Substitutions in a nanobody against a Nocardia acetyltransferase

Target, a GNAT family acetyltransferase from Nocardia (possibly a single domain): MRVVQYADEHLDGIVALCRAEGWPSYPADLDGADRALRAPGSLTLVAIDGHGAIDDIAVVGFAHALSDGWWGYLSLLLVAEHRRREGIGVRLVKELFRRSGVTRLDLITDEASEFYRSRPHTSFEGFRLYPRS

Starting nanobody, numbered sequentially rather than by an antibody scheme: QVQLVESGGGSVQAGGSLRLSCAASGVTSPPIAMGWFRQAPGKQREFVAAINSGGDNTYYADSVKGRFTITRDNAKNTMYLQMDSLKPEDTAVYYCNAKSSPIIDSGSDYWGQGTQVTVSS

Here is the predicted structure of the unmutated complex.
């Protein structure tokens, strides 16, 4: 398993993973997915298993973060169900830190999970604002 | 701990309709994504449909597109699958899935116990 930066050949594998795992946003809007994964300020890393078959790249996980060089926000991390608890998620986070140079990644979740609690962290109250209706 | 309870399964004749419900409890806010999977005897579990928290992103497996409609009611923390024009090949145990975090590695992915759908020709 290797962690590499997102490139054109990874999109189909990422979308297939999202379909299999029931994450609808990327499969619902492929152009929007590609735009987000390569947008300025994004750092998108892909976990690839082996060198893949000649016909396919075996994407087993990925992570998308936003950074302006001062702070980082982890917006999405997905690992294939059959590959969880193998340290792929931890490796994706470590590589995000190494490549971005940020000293912390902020994220929002409605439940603190074993994944976050097992790592150095500080918890904060957060607010999600919506436009006026 | 998120808990999911499916309901609405049953037996119908081909061409009939069913509406599945999945009620989520133990949540502090609506799950970020919810979806339906199904498993027929002797087959692997397969994706059916998914919906995000806003309801504006939906995705369907090709085999059900145009026949099934996924919706959610965040006030009730409940997701629905309207299944129309049912075929015998739709016979399966249907499982509800919910994701409570965009960090989908472990502990953020929840499953219901399943509800049986049987479509007779």

All structures and binding effects here were computed rather than measured, so however believable, they remain predictions.

The first variant was p.Ser101Arg in CDR3, where the serine lay against target Thr109 and hydrogen-bonded to it. It ranked far worse than the starting design, which remained the current lead. No reliable binding pose emerged. A long, charged arginine probably could not fit where a small hydroxyl side chain had sat.

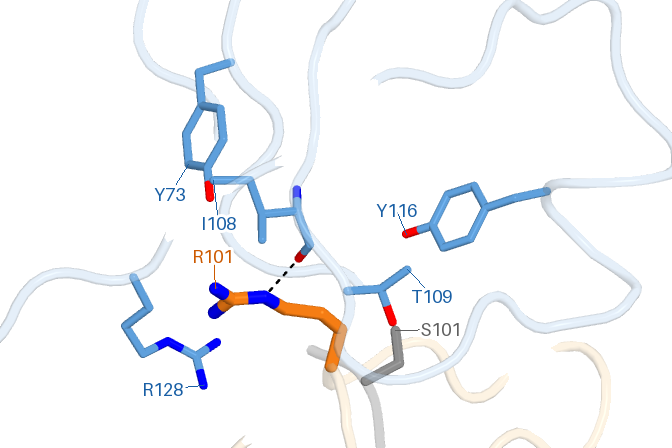
Binder p.Ser101Arg near target Ile108, Thr109 and Arg128, with the old side chain gray, the new one orange and target residues blue. Throughout, dashed lines are the polar contacts of just the one model drawn; a bond that most other predictions lack is treated as absent in the text.

Next came p.Asn57Ile + p.Ser108Asn. In CDR2, Asn57 rested on target Ser25 and Ala28, while Ser108 in CDR3 had no consistent partner. The pair ranked far better and became the current lead. Ile57 lay against target Pro24 and Ser25, and Asn108 grazed target Glu111 and Ser113. A hydrophobic side chain plausibly suited the proline ring, although the gain could not be assigned to either substitution alone.

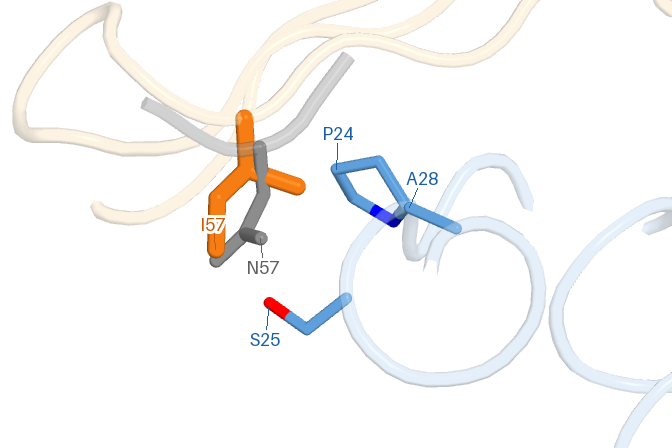
Binder p.Asn57Ile beside target Pro24, Ser25 and Ala28.

In p.Ser29Val + p.Ile51Phe, CDR1 Ser29 had only brushed target Asp110, and CDR2 Ile51 had done the same at target Pro24. This variant ranked far worse than the current lead. Val29 pressed against Asp110, while Phe51 stayed marginal. Target Gly22 lost its contact with binder Ala50 and gained one with Lys99. Position 51 usually faces into a nanobody's core, so the ring may have displaced CDR2.

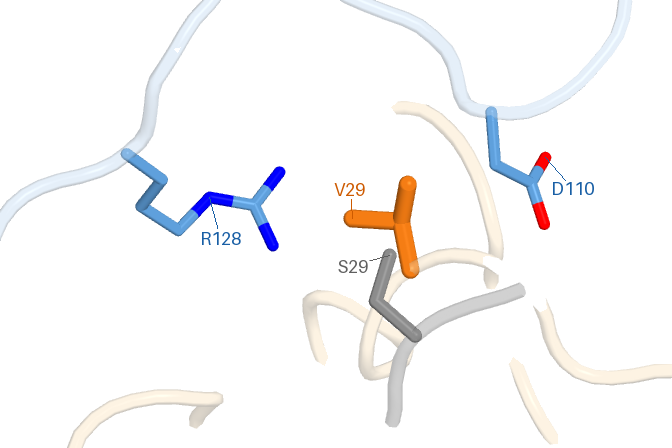
Binder p.Ser29Val with target Asp110 and Arg128.

The variant p.Ile51Leu + p.Ser106Ala + p.Tyr110Trp altered lightly engaged residues: Ile51 near target Pro24, CDR3 Ser106 near target Arg84, Arg85 and Ser113, and CDR3 Tyr110 near target Glu111. It ranked worse. Trp110 leaned on Glu111, but Leu51 and Ala106 remained peripheral. Binder Ile57 left target Ser25, and binder Ser101 lost its hydrogen bond to target Thr109. These small shifts did not establish a cause.

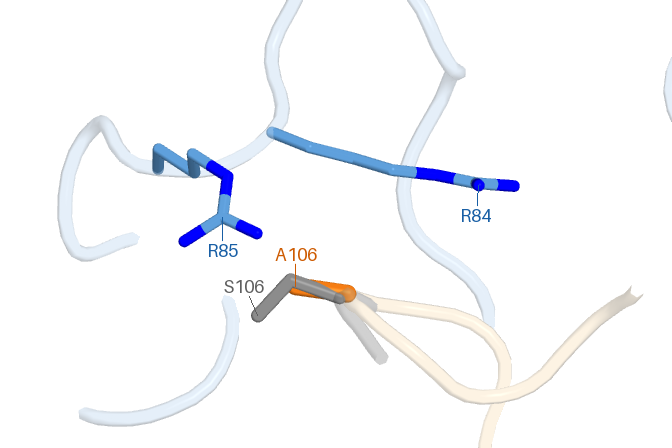
Binder p.Ser106Ala beside target Arg84 and Arg85.

Another variant combined p.Thr28Ser + p.Asn52Lys + p.Asp105Asn. CDR1 Thr28 skimmed target Asp110, and CDR2 Asn52 skimmed target Pro24 and Ser25. CDR3 Asp105 sat against target Val79 and hydrogen-bonded through its backbone to target Arg84. The ranking was far worse, and the complex could not be modelled with confidence. Removing a negative charge near Arg84 or adding a positive one beside Pro24 could have been responsible.

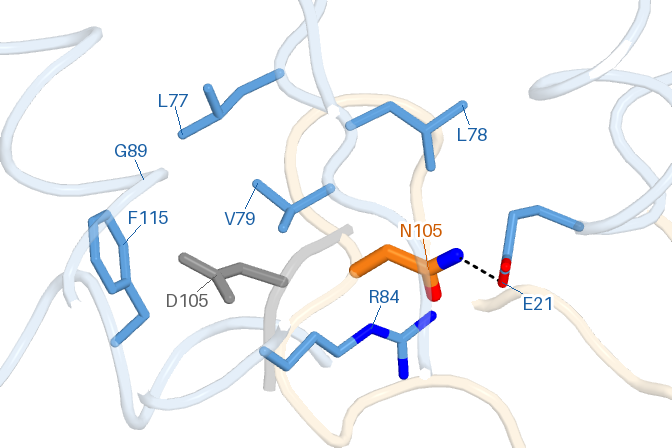
Binder p.Asp105Asn among target Leu77, Val79 and Arg84.

With p.Ser29Asn + p.Tyr59Asn + p.Lys99Tyr, the changes fell in every CDR. Ser29 lay at the edge of target Asp110. Tyr59 hydrogen-bonded to target Arg19 and covered it along with Pro24 and Pro27. Lys99 lay against target Glu21 and Trp23, hydrogen-bonding to the Glu21 backbone. This combination ranked far worse and gave no dependable pose. Asparagine probably could not replace the tyrosine's broad ring, nor tyrosine the lysine's flexible, charged tip, but the effects were not separated.

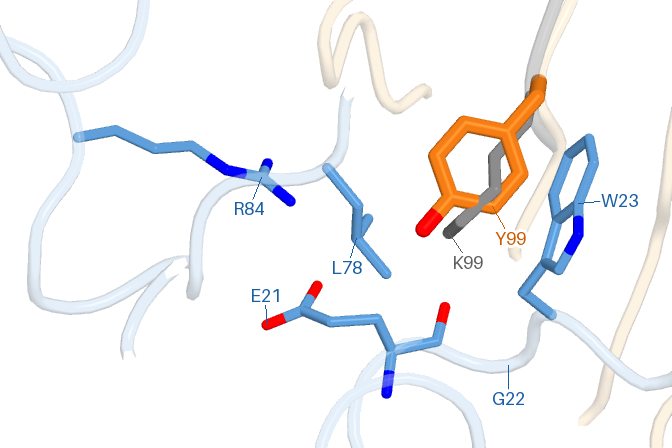
Binder p.Lys99Tyr, overlaid on the earlier design's pose, near target Glu21, Gly22 and Trp23.

The pair p.Ile32Leu + p.Ala50Gly changed a CDR1 residue resting on target Trp23 and a CDR2 residue resting on target Gly22 and Pro24. Against the current lead it ranked worse. Leu32 kept Trp23 and also reached target Arg128, but Gly50 retained only a faint contact with Pro24, and binder Ile57 came away from Pro24 and Ser25. Losing the alanine's methyl group may have loosened this patch.

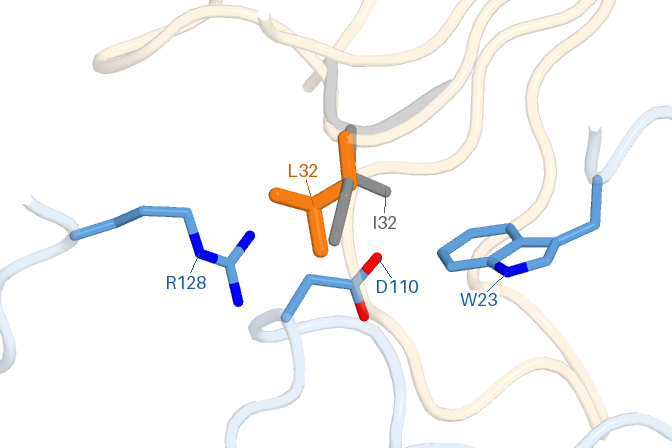
Binder p.Ile32Leu with target Trp23, Asp110 and Arg128.

Then came p.Ile57Ser + p.Ser106Tyr + p.Asn108Gln. Ile57 had covered target Pro24 and Ser25, Ser106 had brushed target Arg84, Arg85 and Ser113, and Asn108 had brushed target Glu111 and Ser113. The variant ranked far worse. Tyr106 settled against target Arg85 and Phe115, while Ser57 and Gln108 made only glancing contacts. Both substitutions behind the earlier gain had been replaced, and the tyrosine apparently could not compensate.

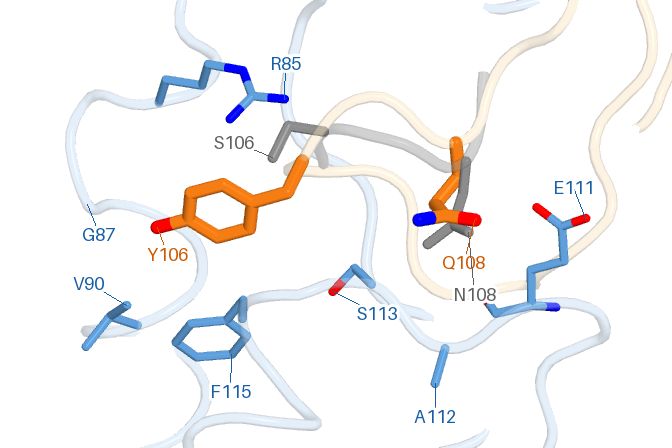
Binder p.Ser106Tyr + p.Asn108Gln near target Arg85, Glu111, Ser113 and Phe115.

In p.Ala33Gly + p.Asn108Ser, CDR1 Ala33 had sat against target Trp23, and Asn108 had lightly met target Glu111 and Ser113. A far worse ranking followed, with no trustworthy pose. Because the starting design had docked with Ser108, suspicion fell on the glycine, which removed a methyl group from beside the tryptophan and added flexibility. The reversion could still have contributed.

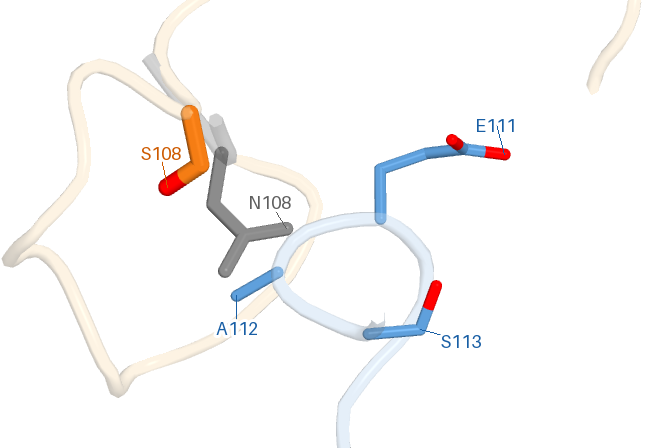
Binder p.Asn108Ser beside target Glu111, Ala112 and Ser113.

The single substitution p.Lys99Arg replaced the CDR3 lysine that contacted target Glu21 and Trp23 and hydrogen-bonded to the Glu21 backbone. Although the charge was conserved, it ranked far worse, and its placement on the target was uncertain. The site seemed to need lysine's slim shape and compact amine, since both arginine and the earlier tyrosine end in broad, flat groups.

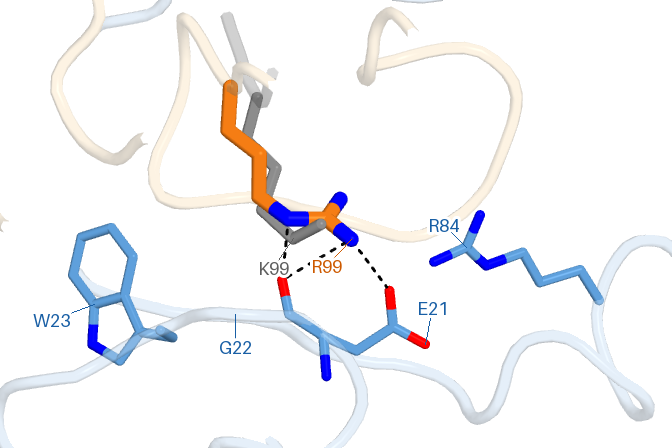
Binder p.Lys99Arg among target Glu21, Gly22, Trp23 and Arg84.

The next variant was p.Ile51Met + p.Ile104Phe + p.Asn108Phe. Ile51 and Asn108 were marginal, near target Pro24 and Glu111 respectively. CDR3 Ile104 nestled against target Trp23 and Leu78, pairing its backbone with target Leu77 and Val79. Together these ranked far worse. Phe104 kept only the backbone bond to Leu77. Met51 stayed marginal, Phe108 met target Ser113, and binder Lys99 gained target Gly22. The ring at 104 probably fitted poorly and weakened the pairing with the target's strand.

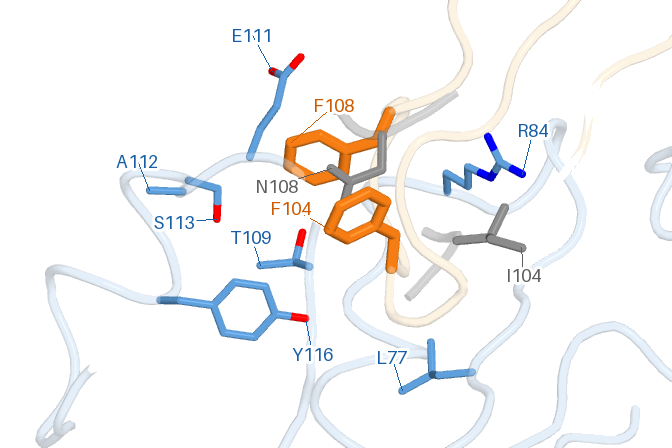
Binder p.Ile104Phe + p.Asn108Phe near target Leu77, Arg84, Ser113 and Tyr116.

In p.Ser29Gly + p.Ile104Pro + p.Asp105Glu, Ser29 had grazed target Asp110, Ile104 had paired with the target strand beside Trp23 and Leu78, and Asp105 had engaged target Val79 and Arg84. This also ranked far worse. Pro104 touched target Leu78 and Arg84, hydrogen-bonding to the latter through its backbone, but the strand pairing vanished. Glu105 moved to target Phe115, Gly29 had no steady partner, and binder Asp109 lost its salt bridge to Arg84. Proline has no backbone NH to donate, a likely reason for the rearrangement.

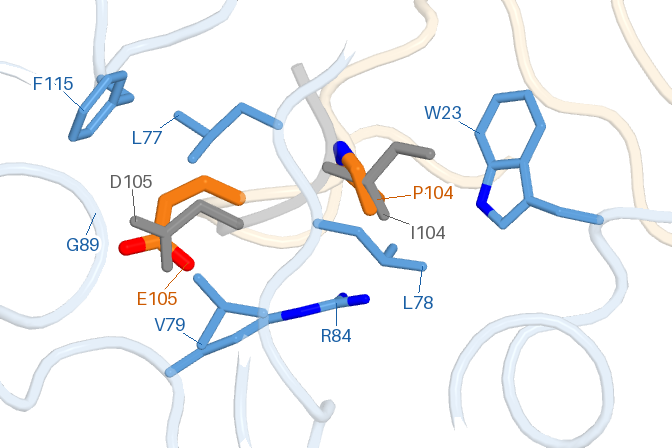
Binder p.Ile104Pro + p.Asp105Glu among target Leu77, Leu78, Val79, Arg84 and Phe115.

The pair p.Ser29Val + p.Pro102Val revisited the serine near target Asp110 and replaced a CDR3 proline that lay on target Leu76 and bonded backbone to backbone with target Leu77. It ranked worse. Val102 kept that bond but rested on target Ser75 instead of Leu76, and Val29 again pressed on Asp110. The proline's rigidity may have helped shape the loop, though a nonpolar valine against a carboxylate could also have been costly.

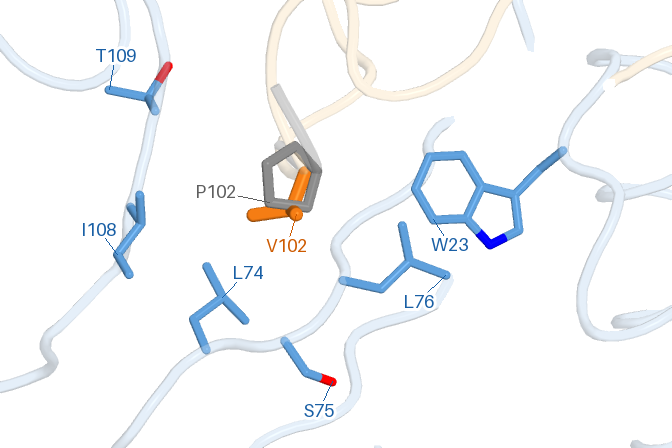
Binder p.Pro102Val beside target Leu74, Ser75 and Leu76.

With p.Ser53Phe, the change fell on a CDR2 serine that had no lasting target contact. The variant ranked better and took over as the current lead. Phe53 lay against target Tyr130, binder Ile103 gained target Thr109, and binder Asn108 hydrogen-bonded to the backbone of target Asp110. The new aromatic contact probably outweighed the loss of binder Ile57's contact with target Ser25 and binder Ser101's hydrogen bond to Thr109.

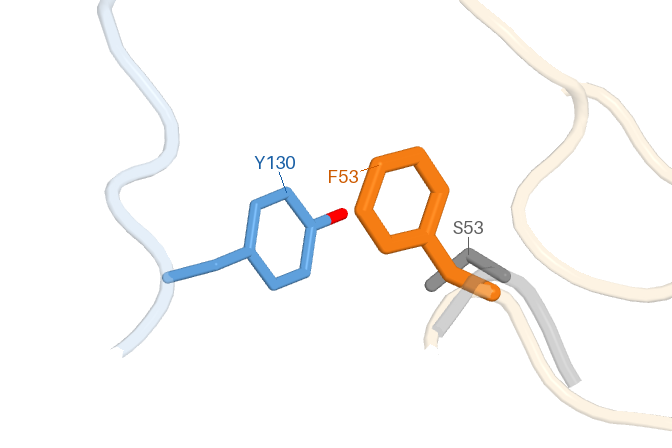
Binder p.Ser53Phe with target Tyr130.

On that background came p.Asn52Met + p.Gly54Ser + p.Gly107Ser. Asn52 had skimmed target Pro24, CDR2 Gly54 had no regular partner, and CDR3 Gly107 had skimmed target Glu111. Ranking better again, this became the current lead. Met52 lay across target Trp23 and Pro24, Ser54 brushed target Tyr130, and Ser107 met Glu111 more closely. Binder Pro102 lost a contact with target Ser75, and Asn108 lost its bond to the Asp110 backbone. A flexible, nonpolar methionine plausibly suited the two rings, but the serines may have shared in the gain.

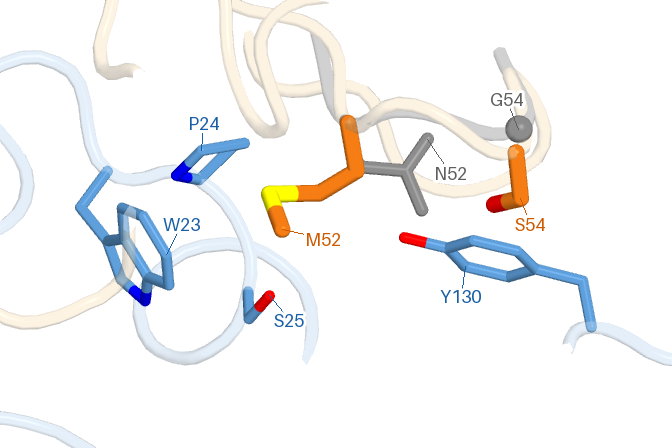
Binder p.Asn52Met + p.Gly54Ser near target Trp23, Pro24 and Tyr130.

The substitution p.Ser106Asn changed a serine in light contact with target Arg84 and Arg85. It ranked about the same and was not carried forward. Asn106 lay against Arg85 and hydrogen-bonded to its backbone. At this apparently exposed edge, the bond may merely have replaced one to water.

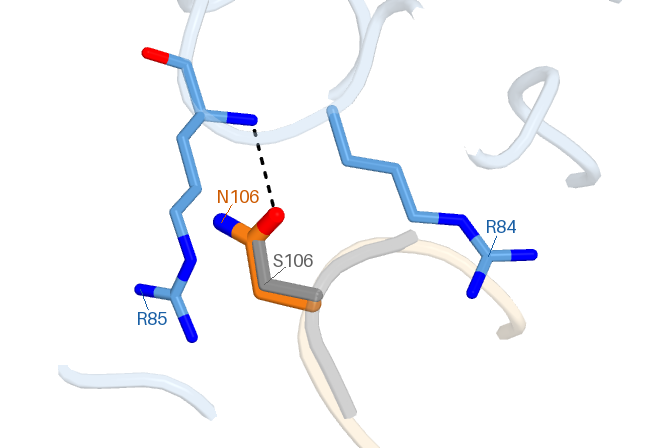
Binder p.Ser106Asn beside target Arg84 and Arg85.

In p.Ser100Ala + p.Ser101Asp, CDR3 Ser100 had touched and hydrogen-bonded to target Asp110, while Ser101 had rested on target Thr109 and Asp110. The pair ranked far worse and produced no convincing pose. It removed a hydrogen-bonding hydroxyl and put a negative charge beside target Asp110 and Glu111, either of which could have disrupted the fit.

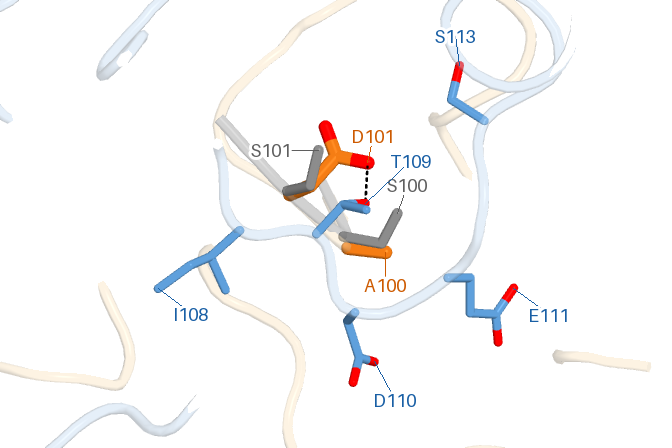
Binder p.Ser100Ala + p.Ser101Asp near target Thr109, Asp110 and Glu111.

The best design overall carried p.Asn52Met + p.Ser53Phe + p.Gly54Ser + p.Asn57Ile + p.Gly107Ser + p.Ser108Asn. It ranked far better than the start and had a confidently predicted interface.

Final nanobody: QVQLVESGGGSVQAGGSLRLSCAASGVTSPPIAMGWFRQAPGKQREFVAAIMFSGDITYYADSVKGRFTITRDNAKNTMYLQMDSLKPEDTAVYYCNAKSSPIIDSSNDYWGQGTQVTVSS

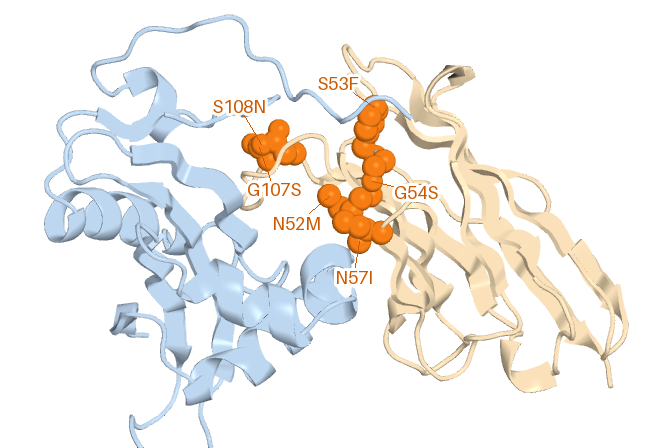
The final complex, with the target pale blue, the binder pale orange and side chains differing from the start as orange spheres.

Overall, the predictions favored a CDR3 whose backbone paired with target Leu77 and Val79, with Pro102, Ile103 and Ile104 covering the hydrophobic strand and Asp105 and Asp109 beside target Arg84. They favored lysine at binder position 99, facing target Glu21, and small, neutral serines at 100 and 101, facing target Thr109 and Asp110. Around target Gly22, Trp23 and Pro24, the preferred binder surface was nonpolar: Ile32, Ala33, Ala50, Met52 and Ile57. Binder Tyr59 covered target Arg19, and Phe53 supplied an aromatic partner for target Tyr130. Small polar residues at binder 107 and 108 suited target Glu111, while framework Arg45 formed a salt bridge with target Glu81.

The clearest things to avoid were arginines at binder 99 and 101. Evidence from combined substitutions also argued against aspartate at 101, phenylalanine or proline at 104, glycine at 33 or 50, and replacing Ile51. Extra contacts at the rim were not predicted to make up for disturbing the central ones.